A cysteine, set beside a proline in a loop, lay amid the binding site on the target, a UPF0033 domain-containing protein. Two neighbouring helices added nonpolar side chains and charges of both signs. The binder was a 72-residue minibinder with four helices. All structures and binding effects described here were computed, not measured in a laboratory.

Target sequence: MKYNLNVKHLFCPMSVIRLSEMIKKIKINDTIEILTTDTGVLHDISAWCKVHGHQVILVNQKTNEIIIFVEKTG

Starting binder: SRIRRAIRRFRANARLQYETVELSPGERRQARALIEALEGAPDTLESQRRAFASALPDIPVEFLDRALARLQ

A model of the two together, with the target as the first chain:
Amino acid sequence: MKYNLNVKHLFCPMSVIRLSEMIKKIKINDTIEILTTDTGVLHDISAWCKVHGHQVILVNQKTNEIIIFVEKTG
Amino acid sequence: SRIRRAIRRFRANARLQYETVELSPGERRQARALIEALEGAPDTLESQRRAFASALPDIPVEFLDRALARLQ
Repeated sequence: MKYNLNVKHLFCPMSVIRLSEMIKKIKINDTIEILTTDTGVLHDISAWCKVHGHQVILVNQKTNEIIIFVEKTG
Repeated sequence: SRIRRAIRRFRANARLQYETVELSPGERRQARALIEALEGAPDTLESQRRAFASALPDIPVEFLDRALARLQ
């Protein structure tokens, strides 16, 4: 299943709180497409995923927009 | 000091987002717990780190450290 998560203009820890709540609702191997505008959020999400055993599959960076693809793997 | 100012900015930003952003019930509970814990703790890094870890056990306290570094 593929989900979308908008964390634009959210900073630590609100972006991670939003991701953590989504992760609770989805199944292993589901994917989340995360939209943000800030590289600090990219680093936060990546670090959180690493700690919790989820995988960042792909990062697509555009002008002022970042799309982070995460898979729930644990 | 720079760190005390960063702590106050961090709490203010968290409160503003809590009041203005549409949050799910679960997100609201976590955000409220964090905000109340930080506002109830002294304006020292050690006290704020302890409050953060207590309120959000699933989020490493180092996330606060990085957020404060960005605000300094």

Each variant was made from, and compared with, the working design, meaning the best binder up to that point. All mutations were in the binder.

## Variant 1

Put simply, Gln30Arg/Phe63Trp made the binder stick much less tightly in the prediction. In helix 2, Arg30 formed a salt bridge with target Glu21 but approached the like charge of target Lys24. In helix 4, Trp63 lost the phenylalanine's contacts with target Ala47 and Trp48, suggesting that the larger ring fitted poorly. The starting binder was retained.

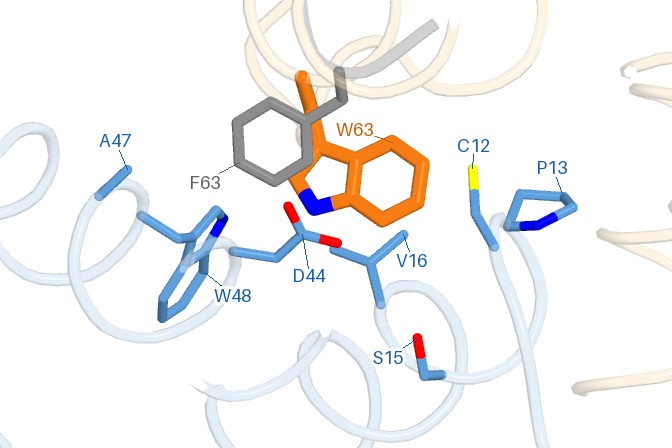
Phe63Trp, with the old side chain gray, the new one orange, and target residues including Cys12, Val16 and Trp48 blue. The close-ups each come from a single predicted structure, whose polar contacts are dashed; the text follows the consensus of the predictions, so the two can differ.

## Variant 2

According to the model, Val21Ile/Glu22Lys/Leu34Trp likely diminished binding greatly. Loop positions 21 and 22 kept their contacts. In helix 2, Leu34 had rested against target Pro13, whereas tryptophan met target Met14 and Ile17, perhaps because it was too bulky for the original niche.

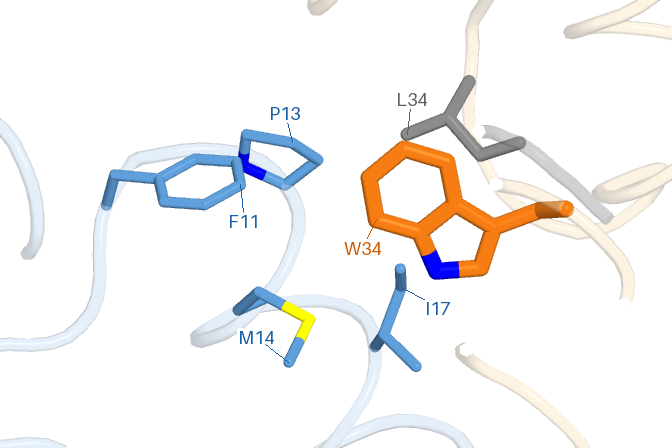
Leu34Trp with target Phe11, Pro13, Met14 and Ile17.

## Variant 3

The Glu22Arg/Arg66Tyr variant was predicted to bind far worse. The backbone of residue 22 still hydrogen-bonded to target Arg18. In helix 4, residue 66 traded a salt bridge with target Asp44 for packing against target Ala47, plausibly a poor substitute for paired charges.

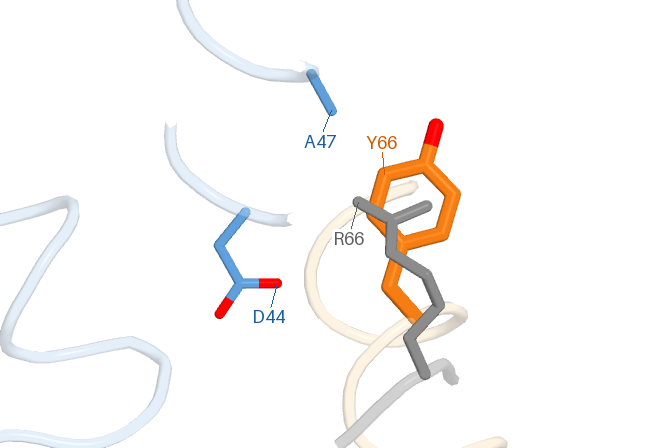
Arg66Tyr with target Asp44 and Ala47.

## Variant 4

The modelled grip of the Gln30Arg/Arg32Ala/Phe63Ile variant tightened, and it became the working design. Arg30 preserved a hydrogen bond to target Ser20 and replaced another, to target Glu21, with a salt bridge. Residue 32 made no lasting contact in either form. Ile63 stayed against target Val16 and Asp44, exchanging target Cys12, Ala47 and Trp48 for Pro13, while binder Pro60 picked up the Trp48 contact. Since variant 1 also carried Arg30, the smaller side chain at 63 plausibly made the difference between them, although Arg32Ala could have contributed.

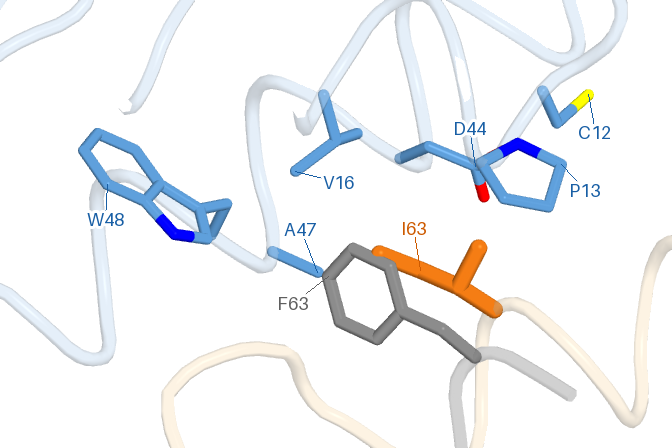
Phe63Ile with target residues including Pro13, Val16 and Asp44.

## Variant 5

When Ala14Arg/Arg66Tyr was applied, contact with the target was expected to weaken sharply. Ala14, in helix 1, had touched target Phe11, and Arg66 had engaged target His43 and Asp44. The new complex could not be placed reliably, so its contacts offered no explanation.

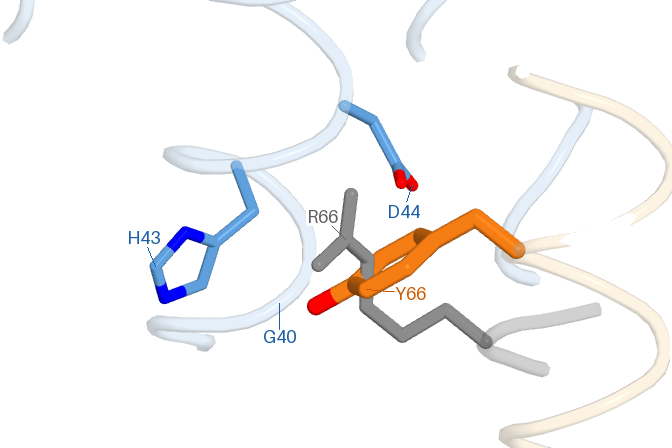
Arg66Tyr with target Gly40, His43 and Asp44.

## Variant 6

Gly26Glu/Glu62Trp left the binder sticking about as tightly as before in the prediction. Trp62 gave helix 4 new nonpolar contacts with target Ala47 and Val51, while Glu26 put a negative charge beside target Glu21, which glycine had only grazed. The effects may have cancelled, and neither mutation was kept.

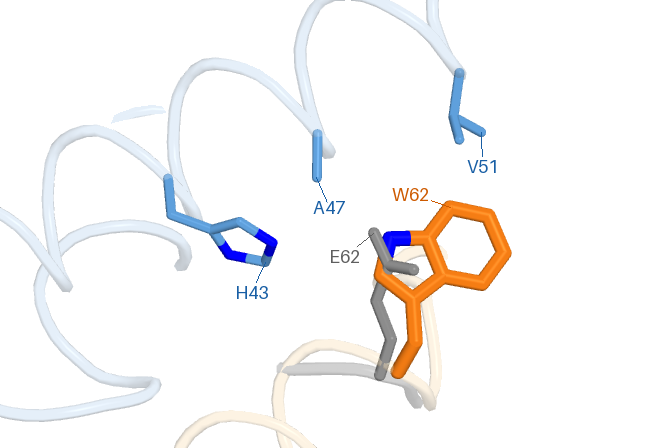
Glu62Trp with target His43, Ala47 and Val51.

## Variant 7

From what the model said, Ser54Ala/Leu64Phe likely enhanced binding, and both mutations were carried forward. Neither position, in helices 3 and 4 respectively, touched the target consistently before or after. Elsewhere, binder Gln17 gained contact with target Met14 and binder Arg30 with target Ile17, while helix 1 shed other contacts. Alanine favors helices and phenylalanine can fill a core, so an indirect effect through the binder's fold was possible.

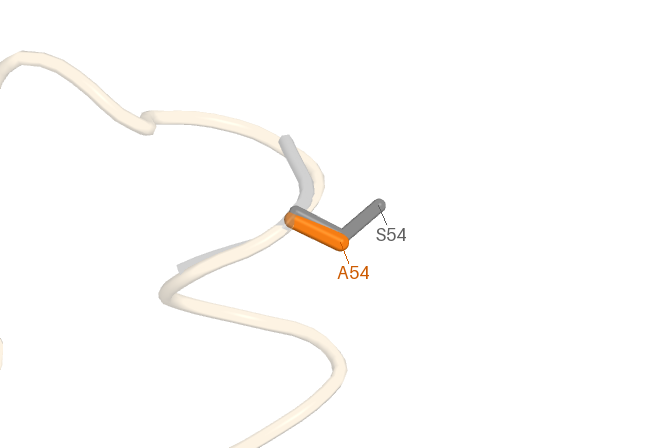
Ser54Ala, with no target residue near enough to be drawn.

## Variant 8

The Phe10Tyr/Glu22Asn/Glu27Ala variant was computed to bind far worse. In helix 2, Glu27 had lain against target Ile17, Arg18 and Glu21, pairing its charge with the arginine; alanine scarcely reached that surface. Residue 22 also lost its backbone hydrogen bond to target Arg18, and residue 10 shifted from target Cys12 to Phe11 and Pro13. Losing both polar links to the arginine was a likely cost.

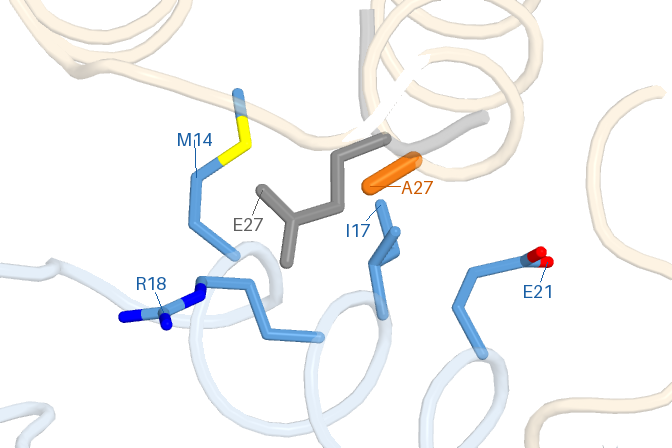
Glu27Ala with target Met14, Ile17, Arg18 and Glu21.

## Variant 9

The predicted grip of the Phe10Asn/Arg30Val variant loosened. In helix 1, Asn10 only brushed target Cys12, where the aromatic ring had packed. Val30 still touched target Ile17 but had no polar group to sustain arginine's bonds to target Ser20 and Glu21. Either loss could have mattered.

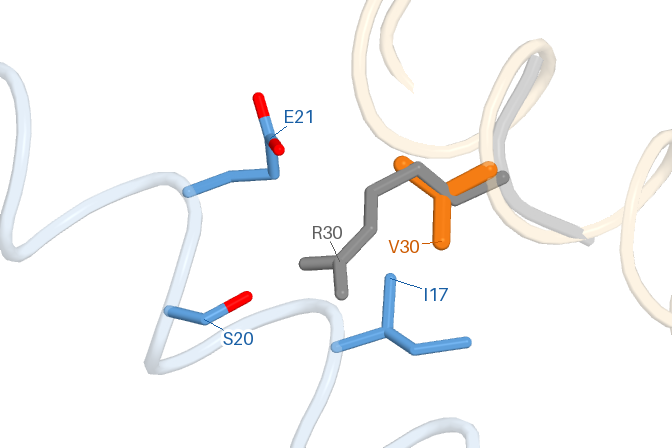
Arg30Val with target Ile17, Ser20 and Glu21.

## Variant 10

With Phe52Ile/Ile59Trp/Arg66Ile, contact with the target was expected to weaken greatly. Residue 52, in helix 3, let go of target Pro13, while the enlarged loop residue 59 spread from target Val16 onto Cys12 and Pro13. Ile66 could form no salt bridge with target Asp44. The added nonpolar contact apparently did not offset the losses.

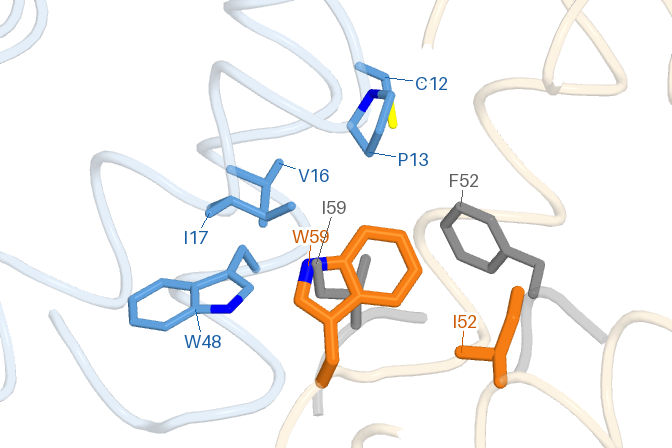
Ile59Trp and Phe52Ile with target residues including Cys12, Pro13 and Val16.

## Variant 11

Put simply, Leu16Asp/Arg30Ile/Ala67Lys made the modelled binder stick far less tightly. Ile30 lay against target Ile17 and Glu21 without arginine's hydrogen bond or salt bridge. Residue 16 lost a faint contact with target Phe11. Lys67, like alanine, touched target Cys12, but brought a charge that may have been costly there.

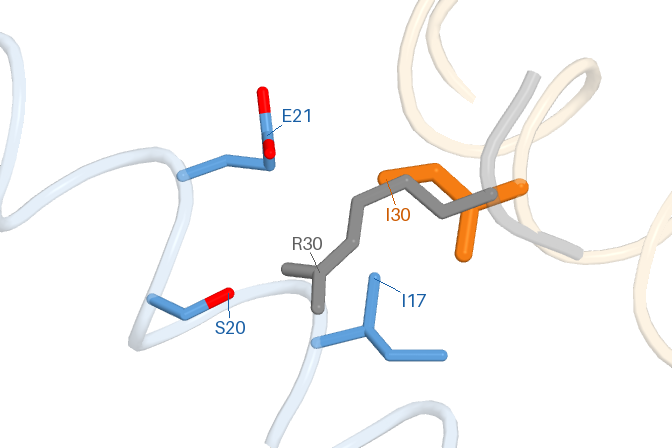
Arg30Ile with target Ile17, Ser20 and Glu21.

## Variant 12

By the model's account, Phe10Leu/Glu27Gln likely diminished binding severely. Leu10 lost hold of target Cys12. Gln27 preserved glutamate's packing but not its salt bridge to target Arg18, and binder Glu22 lost its backbone bond to that arginine. Shape alone seemed insufficient at 27, although the two mutations were not separated.

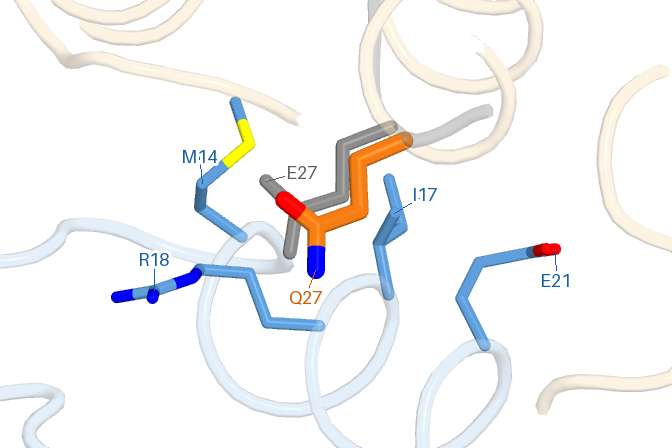
Glu27Gln with target Met14, Ile17, Arg18 and Glu21.

## Variant 13

The Asn13Gln/Ile63Val/Ala67Gln variant was predicted to bind about as well, and was not adopted. The three positions kept their respective target partners, Phe11, Asp44 and Cys12. Valine, branched and nonpolar like isoleucine, appeared an adequate substitute in this combination.

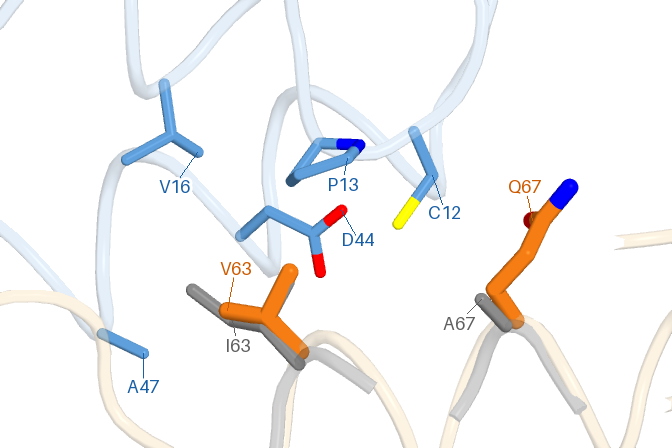
Ile63Val and Ala67Gln with target residues including Cys12 and Asp44.

## Variant 14

The computed grip of the Gln17Tyr/Arg66Leu variant loosened drastically. In helix 1, Tyr17 stayed against target Leu10 and Phe11, but lost glutamine's contact with target Met14 and its hydrogen bond to the Phe11 backbone. Leu66 gave up the salt bridge to target Asp44. Both mutations thus removed a polar link, which may explain the decline.

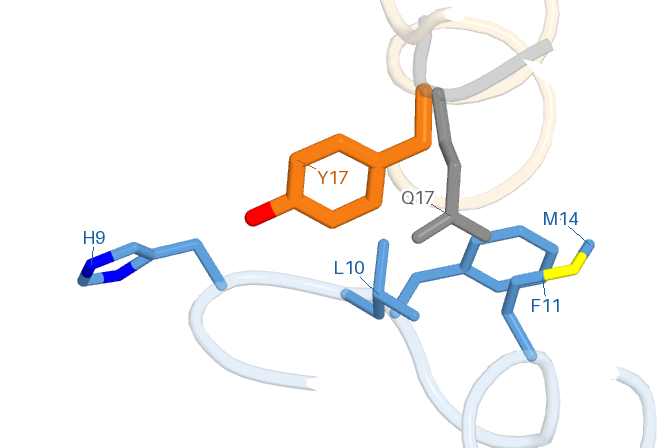
Gln17Tyr with target His9, Leu10, Phe11 and Met14.

## Variant 15

When Leu16Gln/Ile63Ala was applied, contact with the target was expected to weaken. Residue 16 lost its marginal touch on target Phe11. Ala63 hardly reached target Asp44, against which isoleucine had packed, suggesting that a methyl group was too small.

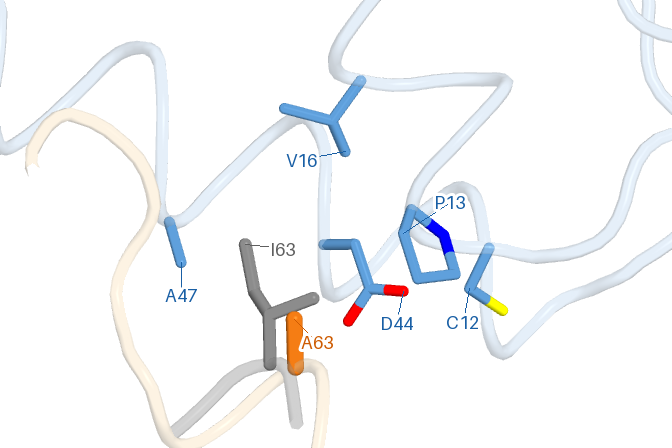
Ile63Ala with target residues including Pro13, Val16 and Asp44.

## Variant 16

Arg8Glu/Gly26Glu/Glu27Asp made the binder stick much less tightly in the prediction. Residue 8 remained off the interface, and Glu26 came against target Glu21. Asp27 kept glutamate's packing and charge, but lost the salt bridge to target Arg18 and sat near the like-charged Glu21. Binder Glu22 again lost its backbone bond. Reach, as well as charge, therefore seemed to matter at 27.

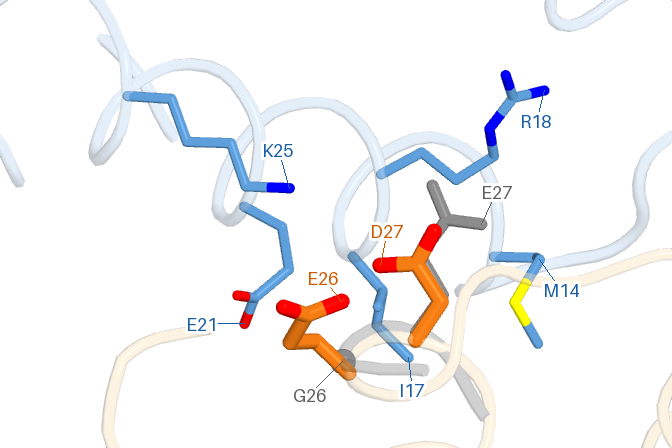
Glu27Asp and Gly26Glu with target residues including Ile17, Arg18 and Glu21.

## The final design

The best design was variant 7, which carried Gln30Arg/Arg32Ala/Ser54Ala/Phe63Ile/Leu64Phe and was predicted to bind far better than the starting binder.

Final sequence: SRIRRAIRRFRANARLQYETVELSPGERRRAAALIEALEGAPDTLESQRRAFAAALPDIPVEIFDRALARLQ

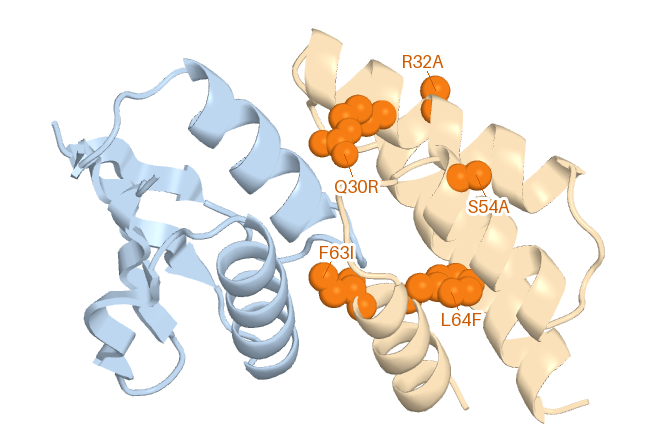
The final complex, with the target pale blue, the binder pale orange, and side chains that differ from the start as orange spheres.

## What the target favored

The predictions favored a nonpolar centre bordered by long, complementary charges: binder Glu27 against target Arg18, binder Arg30 against target Ser20 and Glu21, and binder Arg66 against target Asp44. Every variant that replaced one of these fared worse, although mutations always came in groups, so individual roles remained inferences.

In the centre, binder Phe10 and Ala67 covered target Cys12, binder Leu34 and Phe52 covered target Pro13, and binder Ile59 and Pro60 met target Val16, Trp48 and Val51. Position 63 appeared to suit a medium, branched side chain, isoleucine or valine. Hydrogen bonds from binder Gln17 and the backbones of binder Glu22 and Asp58 supplemented this packing.

The predictions argued against tryptophan at binder positions 34, 59 or 63, alanine at 63, replacing Phe10, shortening or neutralizing Glu27, and trading either Arg30 or Arg66 for a hydrophobic side chain.